# Redesigning a minibinder for an adenosylcobinamide amidohydrolase

The target, an adenosylcobinamide amidohydrolase from Methanomassiliicoccales: MMPKADVRIEYVNDYPVAVIVFDERVEILSSCVSNGGLRETDTIIIMQVDSTYNHDDPQVDIDHVIEQLDLPEDTVSFMTAAEVDRVISDVTTSYDGYQARAIATAGLSNQVVAGDILENYEERHRISMERRNRLMHAGTINIIGISEIPLTDAAKVNSIIAMTEAKTAAMNDLGFKETGTTSDAIAIVCPKEGERVNYAGTGFGVGIALARSVRDAVRRCLIKRGDFPYDMSDEESKELRRRYA

The starting minibinder, 68 residues long: MLYRFSDEDDEEEELTRAEIRALSDDEYFDVRYYTVRRAARLIREGKVDGDEDDAYDYFDDPAALVAV

Computed backbone of the complex, before any changes:
Amino acid sequence: MMPKADVRIEYVNDYPVAVIVFDERVEILSSCVSNGGLRETDTIIIMQVDSTYNHDDPQVDIDHVIEQLDLPEDTVSFMTAAEVDRVISDVTTSYDGYQARAIATAGLSNQVVAGDILENYEERHRISMERRNRLMHAGTINIIGISEIPLTDAAKVNSIIAMTEAKTAAMNDLGFKETGTTSDAIAIVCPKEGERVNYAGTGFGVGIALARSVRDAVRRCLIKRGDFPYDMSDEESKELRRRYA
Amino acid sequence: MLYRFSDEDDEEEELTRAEIRALSDDEYFDVRYYTVRRAARLIREGKVDGDEDDAYDYFDDPAALVAV
Repeated sequence: MMPKADVRIEYVNDYPVAVIVFDERVEILSSCVSNGGLRETDTIIIMQVDSTYNHDDPQVDIDHVIEQLDLPEDTVSFMTAAEVDRVISDVTTSYDGYQARAIATAGLSNQVVAGDILENYEERHRISMERRNRLMHAGTINIIGISEIPLTDAAKVNSIIAMTEAKTAAMNDLGFKETGTTSDAIAIVCPKEGERVNYAGTGFGVGIALARSVRDAVRRCLIKRGDFPYDMSDEESKELRRRYA
Repeated sequence: MLYRFSDEDDEEEELTRAEIRALSDDEYFDVRYYTVRRAARLIREGKVDGDEDDAYDYFDDPAALVAV
């Protein structure tokens, strides 16, 4: 049975925080800096940060939000400069009897083709070190995939492949040639109890459901934010908006 | 900063943060869509220093965010 979660928007210092509370403890594997890696939790947040904040240690900001909202210490936390309360998208799909849900935020800046070497890498690196991650926070895509069925650790990794490919497919659907941003983050969530499956890639039912959910959720985020290629005509942008509405 | 074009005054309007937060979802889309294209145009025309890929930042400084 799908872990049930309510998504609510709270505000801390006038910045939105998406708070996702599961009705049971879940397994999670994530790239989050706060309570990342493989663990159990019942709470995930996506917190918006201010561009004028200029804080050096994101854990300090995360701890403040956790304390203000009286959240558990094992809360898994994402961050973004995108307007969380405007762009958050929550999509559930089913395929071949398997259900999956994706909760995402997205805001593009510094989108890249994975594997390209940035033309001004040394300058960007120096500026980022001097300004403490200012350029790295210009955009990101945050993805929380939720599987109906329990996954082995290998299947969790397998699902992250499928969801990452789905993210890129969403960008390509809107005319972007890039594969993501420099700061994308992802989590896979599944039930603790029950028989685990070994596969969750693009060729297996739950992996297909995860990929479809992520692709749709990321597209919705970008459309809500108006993120289309800056050189795309208004006519083409309107067509894509209608197609994927 | 986010911008919109005012047909009444035939000029651009810079929005305050309070105004941005008060926008409807449709208005939010329109303002963001316009702002990105404005930034890219100004960079391309040499009126503002920058990379066109930075047009999505709207010349704002996003707060520190770490994907570590």

The site centred on a target loop, G226 to S233, and the helices on either side. The binder's second helix lay along it, with F29 and Y33 against the target's F228 and R37 hydrogen bonded to the loop's backbone. Nearby, the end of the binder's first helix met the target's R86, while its third helix reached S109 and Y230.

Every structure and outcome here was predicted by a model, and none was tested experimentally. Each mutant was built on, and compared with, the best design so far, called the template.

## R37Y and A63L

The binder's R37 hydrogen bonded to the backbone of the target's P229 and M232 and rested against Y230. Its A63 made no lasting contact.

The variant looked like a worse binder in the prediction and was set aside. The model could not place it reliably. Tyrosine probably could not reproduce arginine's reach to several backbone carbonyls, though A63L may have contributed.

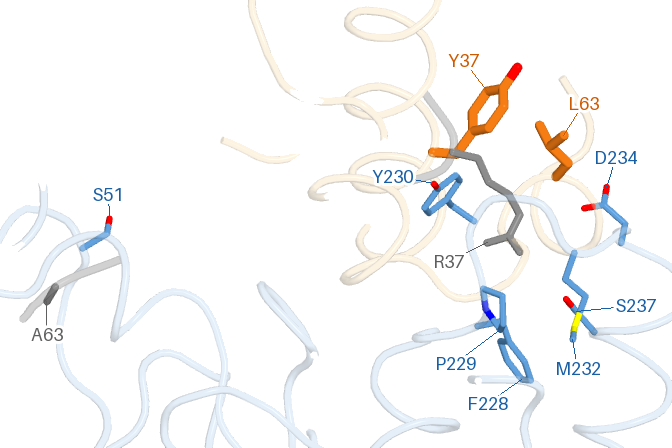
R37Y and A63L on the template's pose, with old side chains gray, new ones orange and target residues, including P229, Y230 and M232, blue. Only one of the repeated predictions is pictured each time, with dashes for its possible hydrogen bonds; the discussion ignores those that don't recur across predictions.

## S6A and E52A

The binder's S6, in its first strand, had no regular partner on the target. E52, in its third helix, lay against the target's Y230.

In our computational screen, the pair was predicted to strengthen binding greatly, and this mutant became the template. A52 still touched Y230, and A6 stayed out of the interface. The binder shifted, giving R37 a hydrogen bond to the Y230 backbone and bringing D60 against the target's S51, while F29 and Y56 lost some packing. A small, neutral side chain may suit the spot beside Y230 better than an acid, but neither change was tested alone.

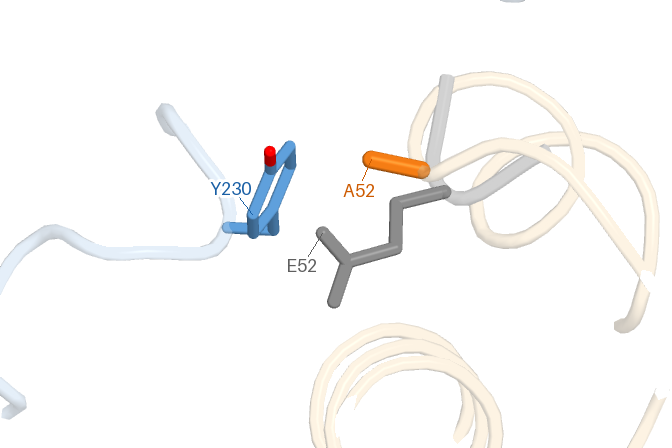
E52A beside the target's Y230.

## Y33R and D51E

The binder's Y33 lay against the target's F228 and hydrogen bonded to D234 and S237. D51, in a binder loop, had no consistent contact.

The changes yielded a binder predicted to grip less firmly, so the template stayed. R33 kept touching F228, formed a salt bridge with D234 and bonded to the G226 backbone. However, the binder moved, and R37 lost its hold on P229 and Y230. E51 also sat near the target's like-charged E119. Either that repulsion or the missing aromatic ring could have outweighed the new salt bridge.

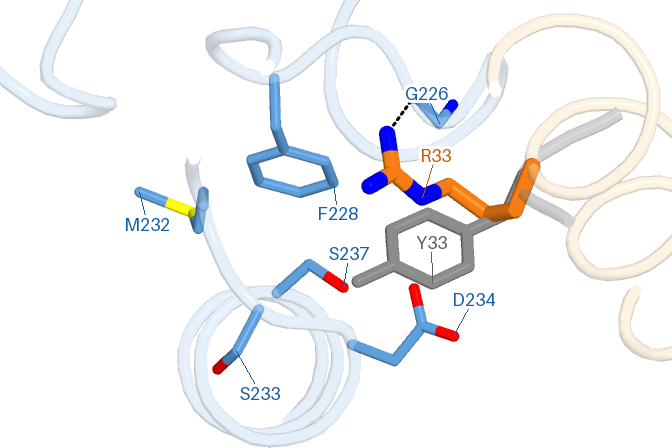
Y33R among the target's G226, F228, D234 and S237.

## L23N and A52E

The binder's L23, in the loop after its first helix, hydrogen bonded through its backbone to the target's R86. A52 touched the target's Y230.

The model pointed to severely impaired binding, and both changes were dropped. No dependable complex emerged. Restoring the acid at 52 may have undone the earlier gain, and leucine's side chain may have been holding the binder's loop in shape.

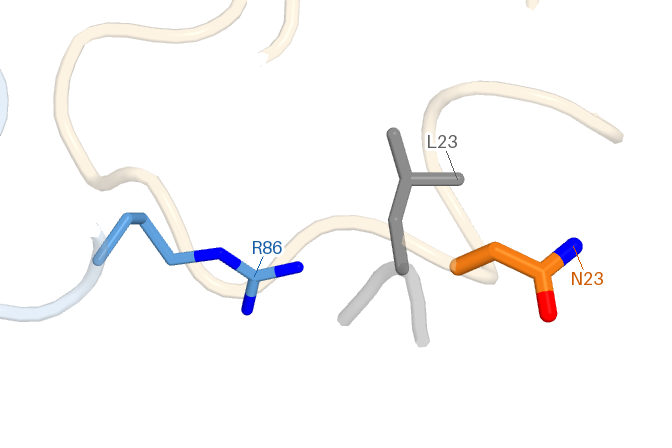
L23N near the target's R86, drawn on the template's pose.

## R32S

The binder's R32, in its second helix, formed a salt bridge with the target's D227 but also pressed against the positively charged R225.

The variant looked neither better nor worse in the prediction, and R32 was kept. S32 hydrogen bonded to the R225 backbone. As the binder shifted, it gained contacts with the target's V87 and R124 and lost some with Y230 and S109. Giving up an attraction and a repulsion together may have been a roughly even trade.

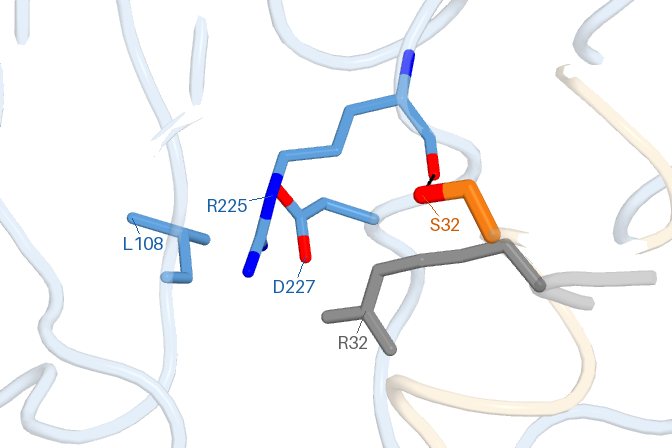
R32S with the target's L108, R225 and D227.

## Y3F and F29M

The binder's Y3, in its first strand, had no stable contact. F29 nestled against the target's G226, F228 and R241.

Our screen predicted much weaker binding, leaving the template in place. The model found no convincing arrangement for the complex. A flexible methionine may be a poor substitute for a flat ring on this patch, although removing the Y3 hydroxyl could also have mattered.

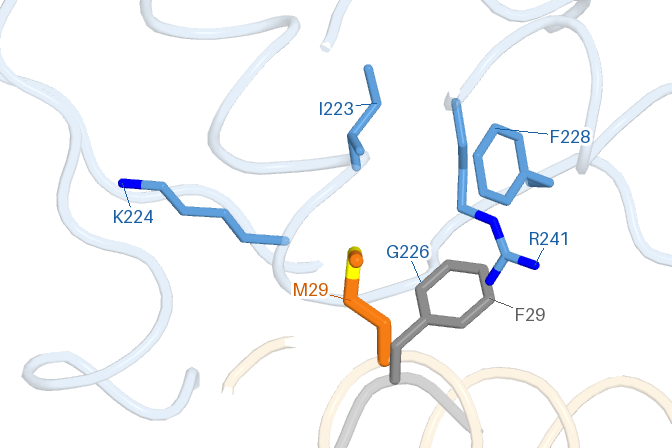
F29M by the target's G226, F228 and R241.

## L23D and D51N

The binder's L23 offered its backbone to the target's R86, and its D51 had no settled partner.

This pair gave a binder expected to hold on far less firmly, and it was discarded. Its position on the target was uncertain. Both polar replacements for L23 had now fared badly, each alongside another change. A backbone bond needs no particular side chain, so leucine's role may have been to support the binder's own fold.

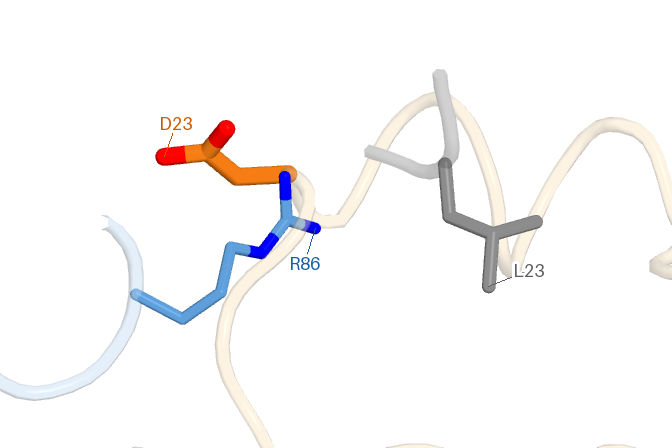
L23D and the target's R86, shown on the template's pose.

## F5V and D60Y

The binder's F5, in its first strand, lay outside the interface. D60, in the loop after its third helix, touched the target's S51, bonded to it through the backbone and formed a salt bridge with R225.

The model indicated improved binding, and the mutant became the template. Y60 lay against S51 and E83 and hydrogen bonded to E83, while V5 made no lasting contact. The binder's Y28 also reached the target's K224, and R21 lost a backbone bond to R86. Tyrosine's broad ring and hydroxyl plausibly repaid the lost salt bridge, though F5V's share is unknown.

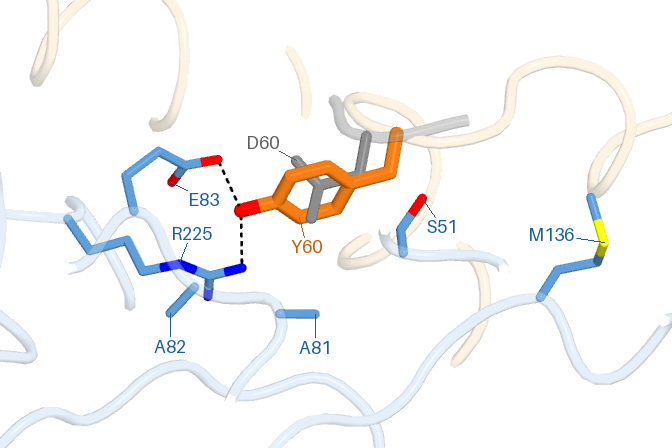
D60Y among the target's S51, E83 and R225.

## I20M and D53L

The binder's I20, in its first helix, made a backbone hydrogen bond to the target's R86. D53, in its third helix, had no regular contact.

The variant looked about as good as the template in the prediction and was not adopted. M20 kept the backbone bond, and L53 settled against the target's Q111 and Y230. Smaller gains and losses elsewhere may have balanced out, and the extra hydrophobic contact brought no evident benefit.

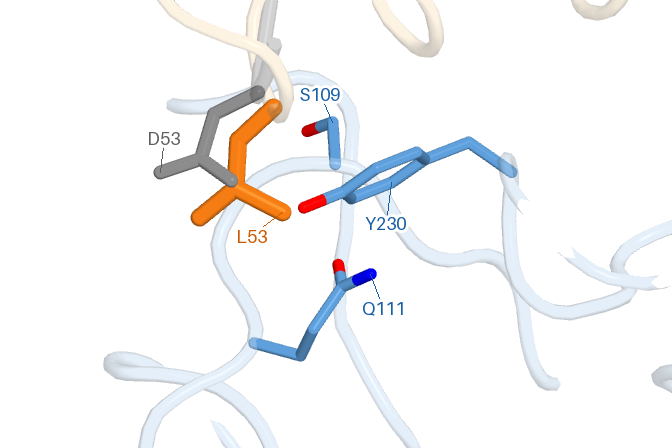
D53L near the target's S109, Q111 and Y230.

## F29L and R37Q

The binder's F29 sat against the target's G226, F228 and R241. R37 bonded to the backbone of P229 and M232, touched Y230, and by now also engaged D234 and S237.

In the screen, binding was predicted to weaken sharply, so neither change was kept. L29 only grazed the target's I223 to G226, Q37 found no steady partner, and the binder shifted. Leucine probably lacked the ring's surface, and glutamine the arginine's length and charge, but their costs could not be separated.

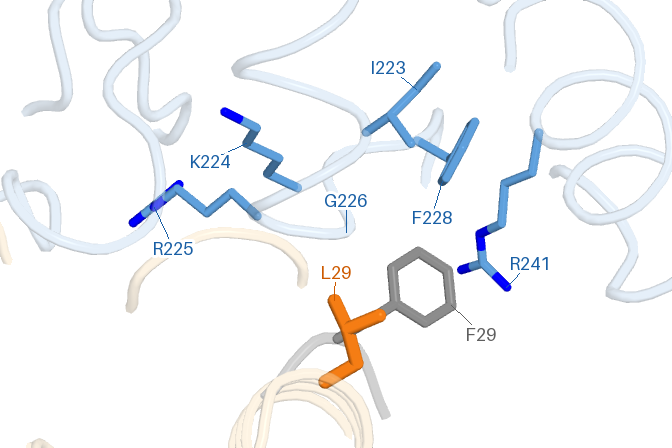
F29L with the target's I223 to G226, F228 and R241.

## A52R and D53E

The binder's A52 touched the target's Y230, while neighbouring D53 had no firm contact.

The changes yielded a binder predicted to grip about as firmly, and the template stood. R52 lay along Y230 and Q111, bonded to the Q111 backbone and formed a salt bridge with the target's E178. E53 reached S109 and N110, while the binder's R37 lost touch with Y230. Position 52 apparently had room for a long side chain, so the trouble with glutamate may have been its charge, given E178 nearby.

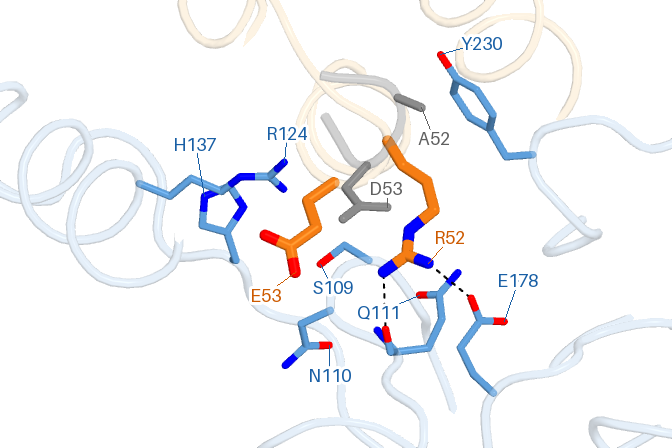
A52R and D53E by the target's S109, N110, Q111, E178 and Y230.

## F59W

The binder's F59, in the loop after its third helix, made no sustained contact with the target.

The computed result was improved binding, and this mutant became the template. W59 rested against the target's E83 and hydrogen bonded to it, as an indole NH can and a phenyl ring cannot. The binder's N-terminus joined in too, with M1 touching D50 and Y3 bonding to Q48 and E83. This lone change earned the credit, probably through both its own contacts and those it encouraged.

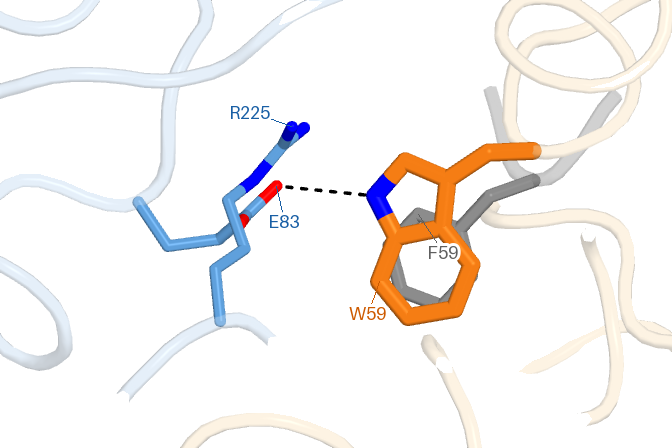
F59W next to the target's E83 and R225.

## D26T and Y33F

The binder's D26 formed a salt bridge with the target's R241. Y33 lay against G226 and F228 and hydrogen bonded to D234 and S237.

The variant looked like a far worse binder in the prediction and was left behind. The model could not settle on a binding mode. Phenylalanine kept the ring but lacked the hydroxyl, and threonine lacked the charge, so losing either set of polar contacts could have been responsible.

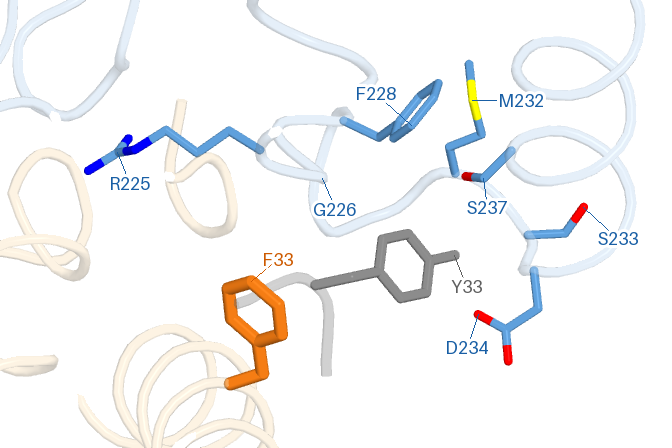
Y33F on the template's pose, near the target's F228, D234 and S237.

## R17M and A52D

The binder's R17, in its first helix, formed a salt bridge and hydrogen bonds at the target's D14 and Y15. A52 lay against Y230.

Our screen predicted a large loss of binding, and the template was retained. Neither new residue held a contact, the binder moved, and M1 and Y3 let go of the target. Methionine could not replace arginine's polar bonds, and an acid at 52 again accompanied a poor result. Both may have contributed.

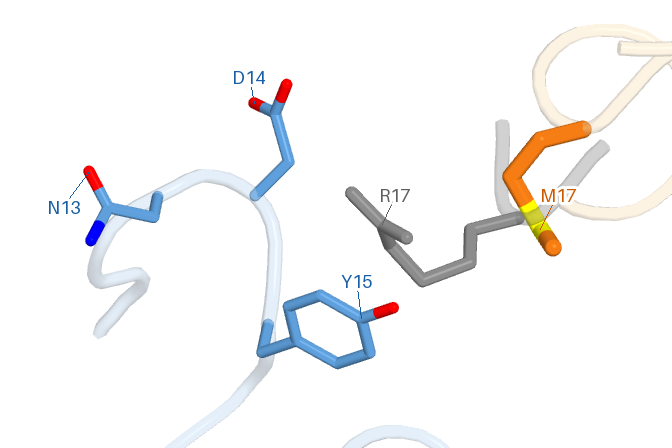
R17M beside the target's N13, D14 and Y15.

## R37V

The binder's R37 bonded to the backbone of the target's P229 and M232, touched Y230 and paired with D234.

The change yielded a binder predicted to grip far less firmly, and it was rejected. V37 merely brushed D234, and the distant M1 and Y3 contacts disappeared. Made alone, this change showed how much the modelled interface depended on R37. Like tyrosine and glutamine, valine presumably lacked the necessary combination of reach, charge and hydrogen bond donors.

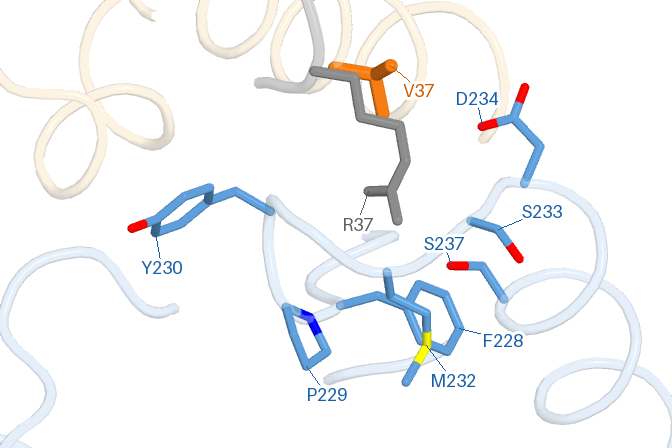
R37V by the target's P229, Y230, M232 and D234.

## What this target wants

The best design was the F59W mutant, which also carried F5V, S6A, E52A and D60Y. It was predicted to bind far better than the start, with a confidently modelled interface.

Its sequence: MLYRVADEDDEEEELTRAEIRALSDDEYFDVRYYTVRRAARLIREGKVDGDADDAYDYWYDPAALVAV

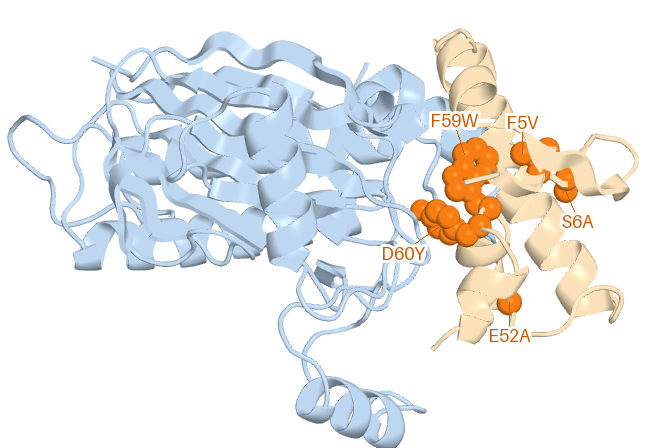
The final complex, with the target pale blue, the binder pale orange and side chains that differ from the start as orange spheres.

The predictions most clearly favor arginine at binder position 37, reaching the target's P229 to M232 backbone and D234, and tryptophan at 59, against E83. Evidence from paired changes also favors phenylalanine at 29 and tyrosine at 33 around the target's F228, tyrosine at 60 near S51, and alanine at 52 beside Y230, where arginine was tolerated too.

With the same caveat, the predictions favor keeping the binder's R17 opposite the target's D14 and its D26 opposite R241, while avoiding acids at 52 and polar residues at 23. Binder positions 20, 32 and 53 looked more forgiving, and added contacts around 52 and 53 did not by themselves improve predicted binding.